Biochemist: What surface does this antibody Fv cover on its target, an archaeal DUF5659 domain-containing protein?

Target: MRKIFMKNKKKQVAISDFYLAAFLRAKGFRLLKVEWDKNNPHRAFFVFEDKEGRESLIENFLFGKAKIEPKSFISAIKELKQLLHSNL

Starting Fv: VH: EVKLVESGGGLVQPGGSLTLSCATSGFTFSKYNMYWVRQTPEKRLEWVAYITNGLNNTYYSDAVKGRFTISRDNAKNTLFLQMSRLKSEDTAVYYCARNKKRYLDYWGQGTSVTVSS VL: DVVMTQTPLSLPVSLGDQASISCRSSQSLLYDKDNNILHWYLQKPGQSPKLLIYKVSNRFSGVPDRFSGSGSGTDFTLKISRVEAEDLGVYFCSQGLYAWNVTFGGGTKLEIK

Co-folded model of the target and the binder:
């Protein structure tokens, strides 16, 4: 199994790996929602609208071949961190 | 006394544009995430747009993405909704609302937008 | 999106009656072991919606104790122990489980017979 947990629903992909989620966000994937795993309430999933090229991007990220503009990645990291620290 | 007051609604033709404003007072506006929520003529409530504090990240419902832009001016305690390429389906009363712990604790009085052909 | 279904759509009552409104969600609203992210709003005639109850059973500031909420998972209930004229309007349930992506029920109109 990959180190990341993904759930595929109709035209959506759920990503639990924080930095992979930030990478996809910075690559222009639309973030639809953030949901928490009922079986592990400390695990969040970032749910994106799926788009063409997702598999190649994930493969490149996992094998150290990914390329990305650094400020875009930093901005995505800050966005996702803010979402995880939202008050309940 | 938390207060939210929307303005800028009106009658517009399909394809037209409007900008809504929401003046806020009675709380530290810059510390709150904010919503636009609309109520259709059938009285259904639908979220439209959401903006975070600090980083001003924005999120949109499918119905409005690419056409509407939410923004804020923390110095003026004001929330905005720029609406473009308006459709008849956008006819609604538009509310601004304050987000607190995943619920909308205070709502404005609303401003009416009618898109009529 | 999480679909919220309210019943009944219209609830005619006499003043002083108990009223009960049902809300069902298309998926569990349980966020953690104790928190269901389900809320109730009241829109009185000619007014905007106002928060009534948050997280199932917590009354918002100024809400009378004749209002109570219960339920968990996918099934939730709002009860009014003794309906007063000021309680008339449309009641909406709502979920906020997924941060910004909030959805609302279709509403229940409470009206006098």
């Amino acid at each position: 199994m990959r180190k990341i947990f993904m759930k595929n629903k109709k035209k959506q992909v759920a990503i639990s790996d924080f930095y992979l989620a930030a990478f996809l966000r910075a690559k222009g994937f639309r973030l639809l929602k953030v949901e928490w795993d009922k079986n592990n309430p400390h695990r969040a999933f970032f749910v994106f609208e799926d788009k063409e090229g997702r598999e190649s991007l994930i493969e490149n990220f996992l094998f150290g071949k990914a390329k990305i503009e650094p400020k875009s990645f930093i901005s995505a990291i800050k966005e996702l961190k803010q979402l995880l620290h939202s008050n309940l | 006394e938390v207060k939210l007051v929307e303005s800028g609604g009106g009658l517009v033709q399909p394809g037209g544009s409007l900008t809504l404003s929401c003046a806020t007072s009675g709380f530290t506006f810059s510390k709150y995430n904010m919503y636009w929520v609309r109520q259709t003529p059938e009285k259904r409530l639908e979220w439209v747009a959401y903006i975070t504090n600090g980083l001003n990240n924005t999120y949109y419902s499918d119905a409005v993405k690419g056409r509407f832009t939410i923004s804020r001016d923390n110095a003026k305690n004001t929330l905005f909704l720029q609406m473009s390429r308006l459709k008849s389906e956008d006819t609604a009363v538009y509310y601004c609302a304050r987000n607190k712990k995943r619920y909308l604790d205070y709502w404005g009085q609303g401003t009416s937008v009618t898109v009529s052909s | 999106d999480v679909v919220m279904t309210q019943t009944p759509l219209s609830l005619p009552v006499s003043l002083g009656d108990q009223a009960s409104i049902s809300c069902r969600s298309s998926q569990s609203l349980l966020y953690d072991k104790d928190n269901n992210i389900l809320h109730w709003y009241l829109q009185k005639p000619g007014q905007s919606p106002k928060l009534l109850i948050y997280k199932v059973s917590n009354r918002f500031s100024g809400v009378p104790d004749r209002f109570s909420g219960s339920g968990s998972g996918t099934d939730f209930t709002l009860k009014i122990s003794r309906v007063e004229a000021e309680d008339l309007g449309v009641y909406f349930c709502s979920q906020g489980l997924y941060a910004w992506n909030v959805t609302f029920g279709g509403g229940t109109k409470l009206e006098i017979k």

Structural biologist: It covers the target's strand from Leu32 to Trp36, a helix from Lys78 to Asn87, and adjoining loops. Numbering is sequential along each chain; binder residues are marked VH or VL, and the rest are the target's. All structures and binding effects here are predicted, not measured.

Biochemist: VH Leu55, in CDR-H2, rests against Lys78 and Gln82. Could VH p.Leu55Val boost binding?

Structural biologist: No, it is predicted to reduce binding. No reliable pose emerges; shorter, beta-branched valine may not reach the helix.

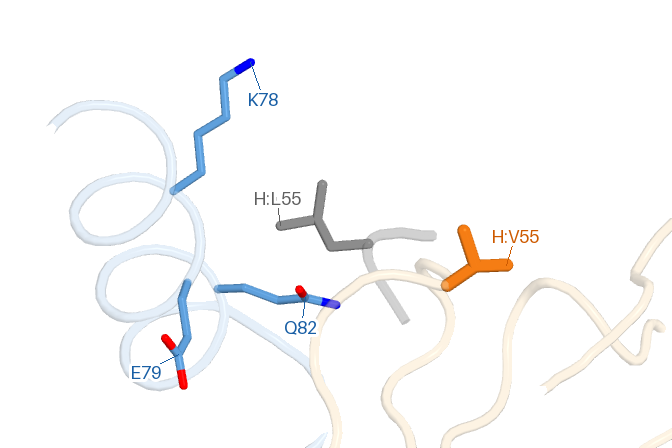
VH p.Leu55Val beside Lys78, Glu79 and Gln82, with old side chain gray, new orange and target residues blue. Dashes in these pictures mark polar contacts in a single prediction; a bond that most other predictions lack is treated as absent in the text.

Biochemist: VH Asn53 hydrogen-bonds to Gln82, VL Lys33 has no steady partner, and VL Leu97 grazes Val34 and Trp36. Is the interaction likely to be reinforced by VH p.Asn53Trp + VL p.Lys33Asp + VL p.Leu97Tyr?

Structural biologist: No, it is expected to be badly undermined. With the pose uncertain, no single mutation can be blamed.

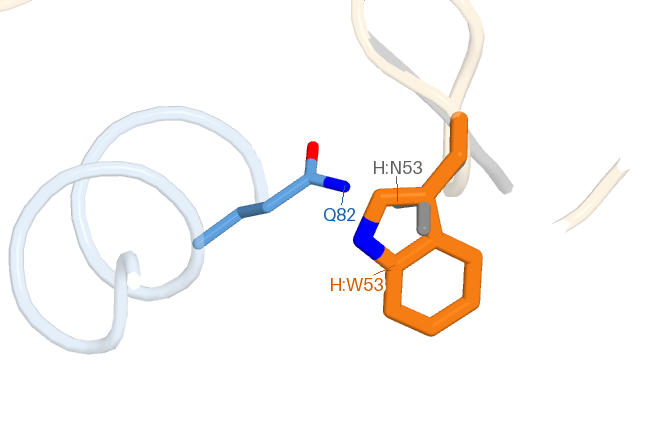
VH p.Asn53Trp near Gln82, overlaid on the earlier pose.

Biochemist: VH Lys101, in CDR-H3, contacts Asn87 and Leu88; VL Ser28 brushes Lys38. Is VH p.Lys101Leu + VL p.Ser28Thr + VL p.Leu97Pro an upgrade or a downgrade?

Structural biologist: A large predicted downgrade, without a dependable pose. Proline might distort CDR-L3, though its effect isn't isolated.

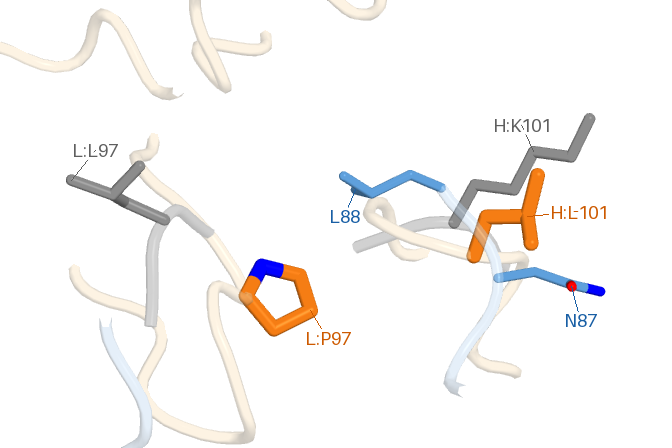
VH p.Lys101Leu and VL p.Leu97Pro with Asn87 and Leu88, overlaid on the earlier pose.

Biochemist: VH Thr52 hydrogen-bonds to Gln82, VH Arg102 lies against Trp36 and Leu88, and VL Asp32 skims Pro41. Would VH p.Thr52Met + VH p.Arg102Thr + VL p.Asp32Arg hold the target more firmly?

Structural biologist: No, less firmly, the prediction says. The placement is too uncertain for contacts to explain why.

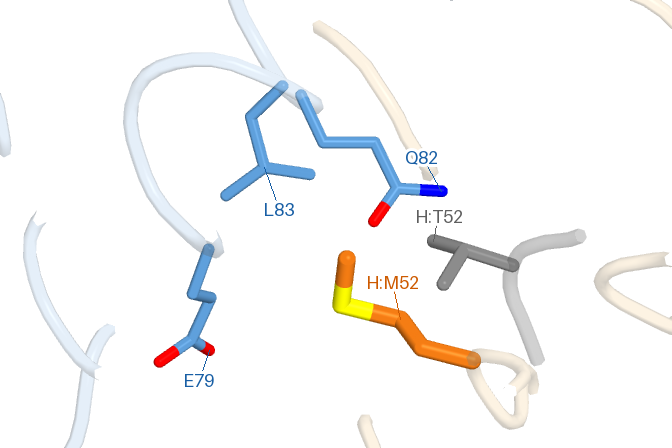
VH p.Thr52Met beside Glu79, Gln82 and Leu83.

Biochemist: In CDR-L1, VL Tyr31 leans on Trp36 and Leu88, which VL Ile37 only just reaches. Does the Fv bind better with VH p.Leu55Asn + VL p.Tyr31Ser + VL p.Ile37Val?

Structural biologist: No, predicted binding is worse, and the pose is unresolved. All three give up nonpolar surface, a plausible cost.

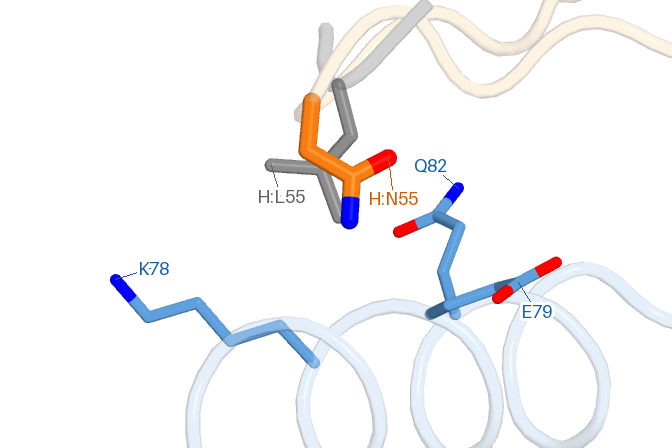
VH p.Leu55Asn beside Lys78, Glu79 and Gln82.

Biochemist: VH Asn57 sits against Glu79, and VL Leu30 grazes Lys38. Could VH p.Asn57Leu + VL p.Leu30Asn + VL p.Tyr31Val boost affinity?

Structural biologist: No, the computed affinity falls, and no clear pose forms. Losing the VL Tyr31 ring beside Trp36 is again a suspect, but never occurs alone.

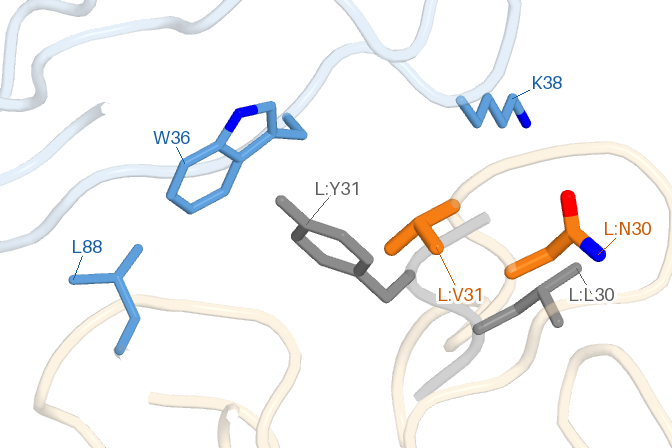
VL p.Tyr31Val and VL p.Leu30Asn with Trp36, Lys38 and Leu88.

Biochemist: VL Trp100, in CDR-L3, covers Leu31 through Val34 plus Leu83, hydrogen-bonding to Leu32's backbone. VH Thr52 and VH Asn53 still bond to Gln82. Is the interaction reinforced by VH p.Thr52Leu + VH p.Asn53Trp + VL p.Trp100Phe?

Structural biologist: Yes, it is predicted to be reinforced, and this becomes the working design. VH Leu52 and VH Trp53 pack around Gln82, the latter keeping its backbone hydrogen bond. VL Phe100 loses Val34 and the bond to Leu32 but keeps the other contacts. New hydrogen bonds join VH Asn33 to Gln82, VH Asn57 to Glu79, and VL Leu97's backbone to Trp36.

The interface may seat more snugly, though credit can't be divided. VH p.Asn53Trp fared badly with other partners, so context matters.

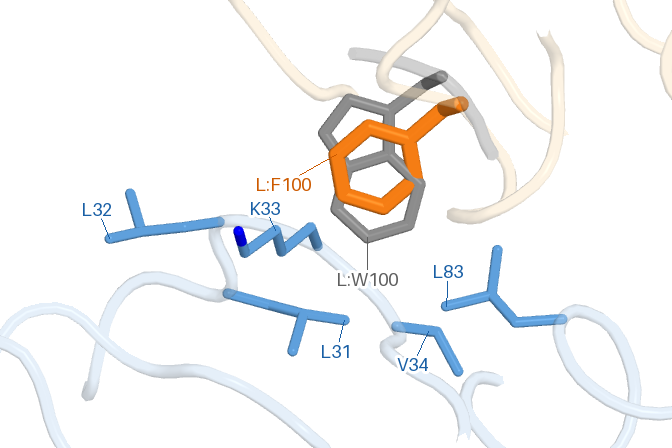
VL p.Trp100Phe with Leu31 through Val34 and Leu83.

Biochemist: VL Tyr98 now spans Lys33, Val34 and Glu35, VH Asn57 bonds to Glu79, and VL Asp32 still skims Pro41. Is VH p.Asn57Ser + VL p.Asp32Ser + VL p.Tyr98Asn an upgrade or a downgrade?

Structural biologist: A predicted upgrade, so all three join the working design. VH Ser57 touches Glu79 without the hydrogen bond, VL Ser32 has no steady partner, and VL Asn98 keeps only Val34. These sparser contacts don't explain the gain; perhaps smaller side chains ease the approach.

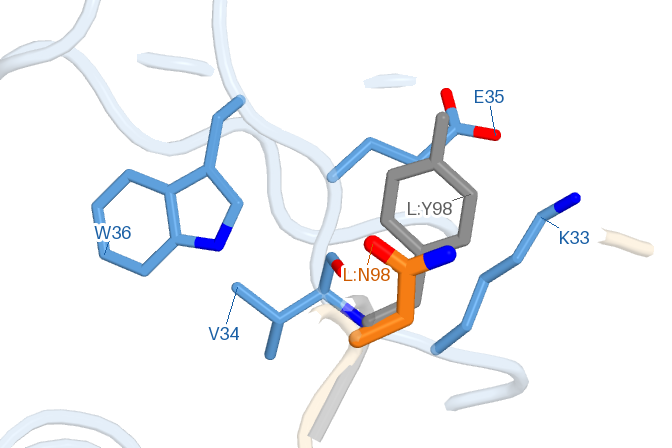
VL p.Tyr98Asn beside Lys33 through Trp36.

Biochemist: VH Asn33, in CDR-H1, hydrogen-bonds to Gln82. Would VH p.Asn33Gly give a firmer hold?

Structural biologist: No, a looser one is expected. Glycine makes no steady contact and VH Arg102 leaves Leu88, although VH Ser57 gains a bond to Glu79. Gln82's amide probably benefits from a polar partner here.

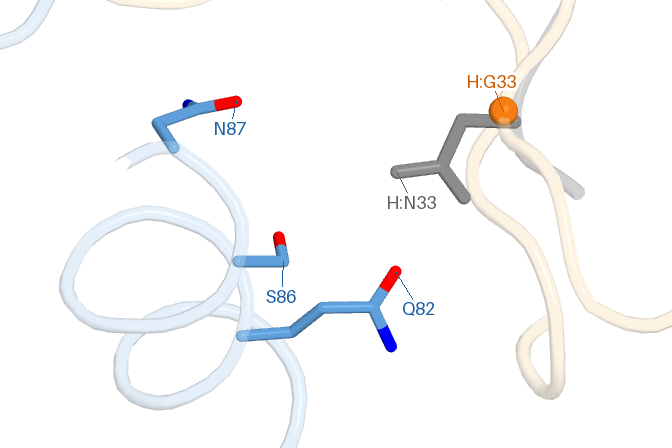
VH p.Asn33Gly near Gln82, Ser86 and Asn87.

Biochemist: VH Trp53 meets Gln82, VH Leu55 meets Lys78 and Glu79, and VH Tyr59 contacts Leu31 and Leu83 while hydrogen-bonding to Glu79. Is binding better with VH p.Trp53Val + VH p.Leu55Ile + VH p.Tyr59Val?

Structural biologist: No, it is predicted to be far worse, with no trustworthy pose. Three beta-branched residues, two replacing rings, may fit the helix poorly.

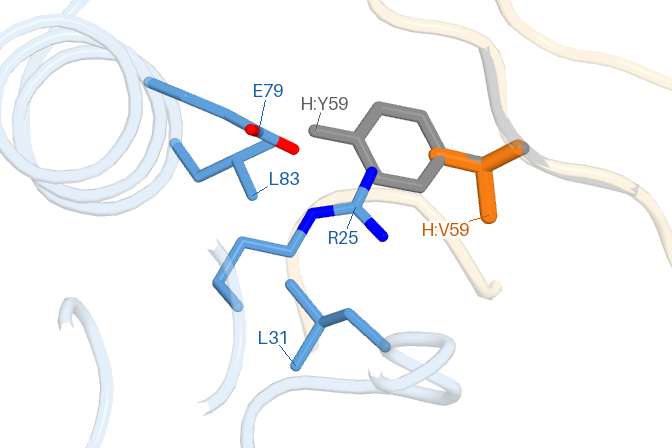
VH p.Tyr59Val with Arg25, Leu31, Glu79 and Leu83, overlaid on the earlier pose.

Biochemist: Could VH p.Tyr59Asp alone, at that same junction of Leu31, Leu83 and Glu79, boost binding?

Structural biologist: No, predicted binding drops sharply, and the pose is uncertain. Aspartate, like valine, lacks the ring and hydroxyl that seem to suit this site, and would put negative charge near Glu79.

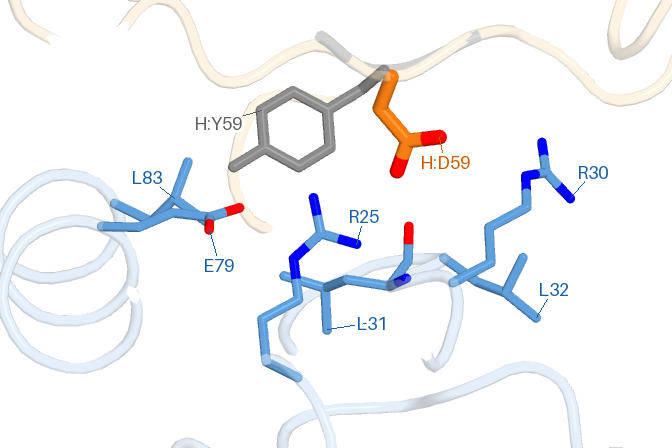
VH p.Tyr59Asp with Arg25, Leu31, Glu79 and Leu83, overlaid on the earlier pose.

Biochemist: VH Arg102 now hydrogen-bonds to Leu83's backbone and touches Leu88. Is the interaction reinforced by VH p.Arg102Ser?

Structural biologist: Yes, the modelled interaction is reinforced, and serine enters the working design. It trades those contacts for Asn87, while VH Ser57 bonds to Glu79. Arginine's bulk or charge may have cost more than its contacts repaid. The earlier threonine here came with other mutations, so it isn't a clean comparison.

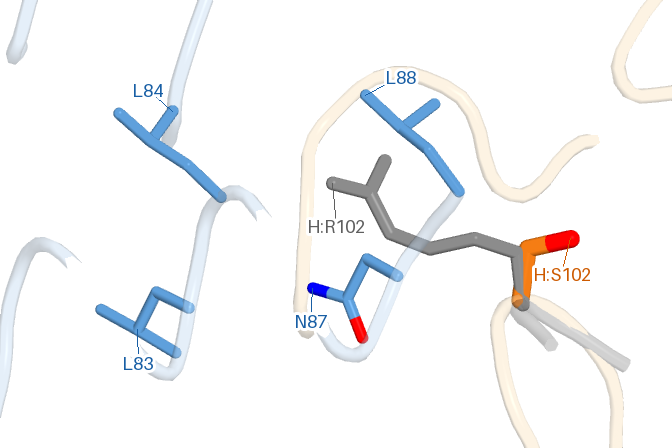
VH p.Arg102Ser with Leu83, Leu84, Asn87 and Leu88.

Biochemist: VH Leu52 and VH Trp53 flank Gln82, and VL Asn98 pairs backbone to backbone with Val34. Is VH p.Leu52Asn + VH p.Trp53Asn + VL p.Asn98Trp an upgrade or a downgrade?

Structural biologist: A steep predicted downgrade, with no settled pose. Lost packing around Gln82 or crowding at the strand could each contribute.

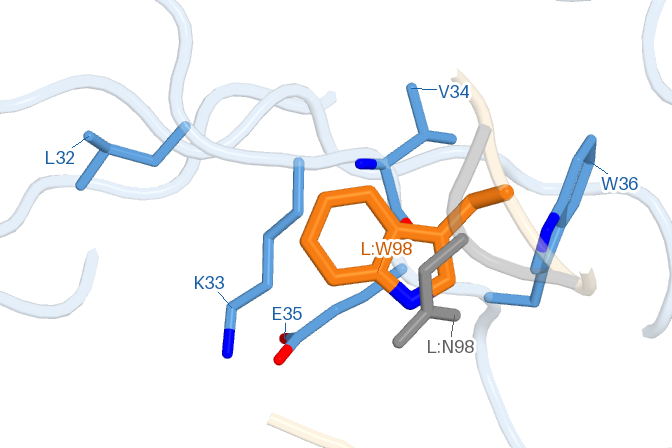
VL p.Asn98Trp beside Leu32 through Trp36, overlaid on the earlier pose.

Biochemist: VH Ser57 bonds to Glu79, VH Ser102 touches Asn87, and VL Ile37 rests on Leu88. Would VH p.Ser57Thr + VH p.Ser102Asp + VL p.Ile37Phe grip more firmly?

Structural biologist: No, less firmly, as modelled. VH Thr57 loses the hydrogen bond, and VH Asp102 only brushes Ser86 and Asn87. VL Phe37 adds Trp36, and VL Tyr31 and VL Asn98 also gain contacts. However, VL Leu97 stops packing against Trp36, and VL Asn101 loses Lys33 and its bond to Leu32's backbone. Those losses may outweigh the gains.

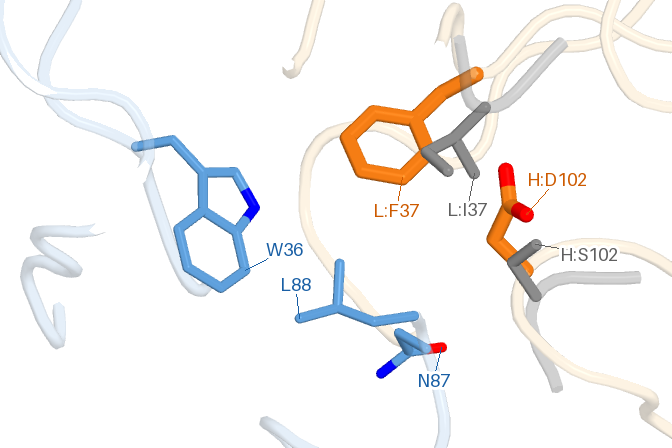
VL p.Ile37Phe and VH p.Ser102Asp with Trp36, Asn87 and Leu88.

Biochemist: VL Phe100 nestles among Leu31, Leu32 and Leu83. Does the Fv bind better with VL p.Phe100Leu?

Structural biologist: No, far worse in the prediction. Leucine contacts only Lys33. Although VH Leu55 picks up Ser75, VH Asn33 loses Gln82, VH Tyr59 loses Leu31, and VH Tyr60 loses Arg30. An aromatic ring, phenylalanine or tryptophan, seems to anchor both chains by filling this hydrophobic patch.

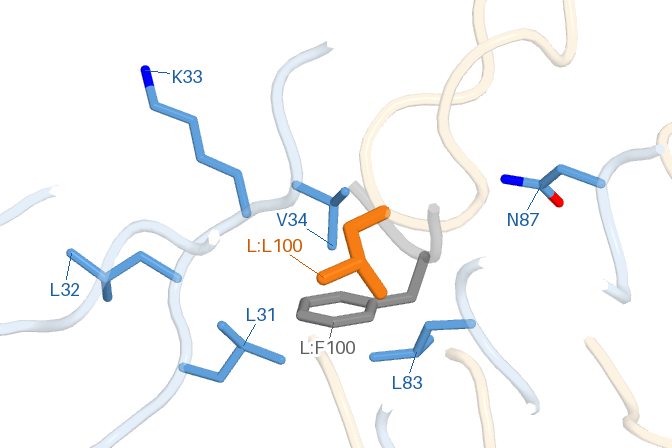
VL p.Phe100Leu with Leu31 through Val34, Leu83 and Asn87.

Biochemist: VL Leu97 packs against Trp36 and bonds to it through its backbone, while VH Ser57 and VL Ile37 still meet Glu79 and Leu88. Could VH p.Ser57Asp + VL p.Ile37Val + VL p.Leu97Phe boost binding?

Structural biologist: No, it is expected to weaken binding greatly, and no convincing pose results. Aspartate could repel Glu79, though either VL mutation may contribute.

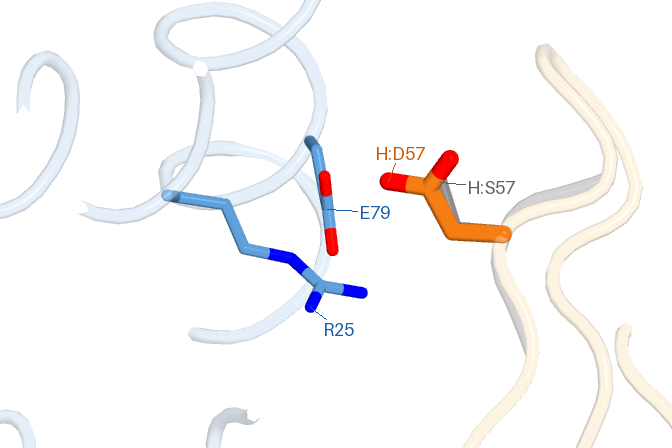
VH p.Ser57Asp with Arg25 and Glu79, overlaid on the earlier pose.

Biochemist: Which design comes out best overall?

Structural biologist: The one carrying VH p.Thr52Leu + VH p.Asn53Trp + VH p.Asn57Ser + VH p.Arg102Ser + VL p.Asp32Ser + VL p.Tyr98Asn + VL p.Trp100Phe. It is predicted to bind far better than the start, with a confidently modelled interface.

Final Fv: VH: EVKLVESGGGLVQPGGSLTLSCATSGFTFSKYNMYWVRQTPEKRLEWVAYILWGLNSTYYSDAVKGRFTISRDNAKNTLFLQMSRLKSEDTAVYYCARNKKSYLDYWGQGTSVTVSS VL: DVVMTQTPLSLPVSLGDQASISCRSSQSLLYSKDNNILHWYLQKPGQSPKLLIYKVSNRFSGVPDRFSGSGSGTDFTLKISRVEAEDLGVYFCSQGLNAFNVTFGGGTKLEIK

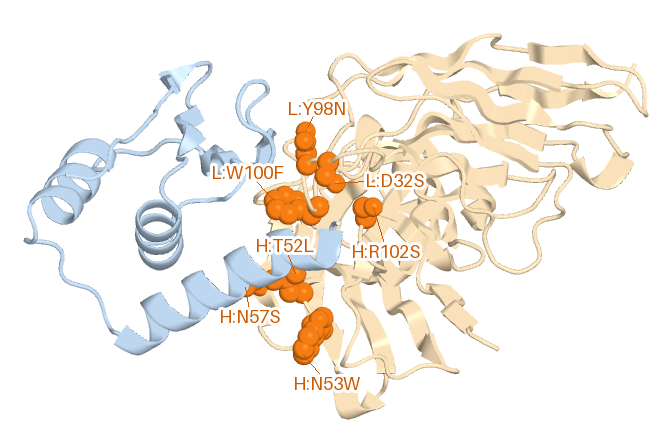
The final complex, target pale blue and binder pale orange, with changed side chains as orange spheres.

Biochemist: So what does this target want from a binder?

Structural biologist: The predictions favor aromatics on the patch around Leu31 and Leu83: VL Phe100, and VH Tyr59, whose hydroxyl also suits Glu79. Along the helix, they favor polar VH Asn33 for Gln82, leucine's reach at VH 55, and small, neutral VH Ser102 by Asn87.

Less certain, because they changed only in groups, are bulky VH Leu52 and VH Trp53 around Gln82, VH Ser57 by Glu79, and VL Tyr31 and VL Leu97 against Trp36. VL Asn98 and VL Asn101 hydrogen-bond to the strand's backbone, while framework VH Asp62 and VH Lys65 form salt bridges with Arg30 and Glu49.

The predictions argue against removing the two anchoring rings, shortening VH Leu55, stripping VH Asn33's side chain, or placing aspartate near Glu79.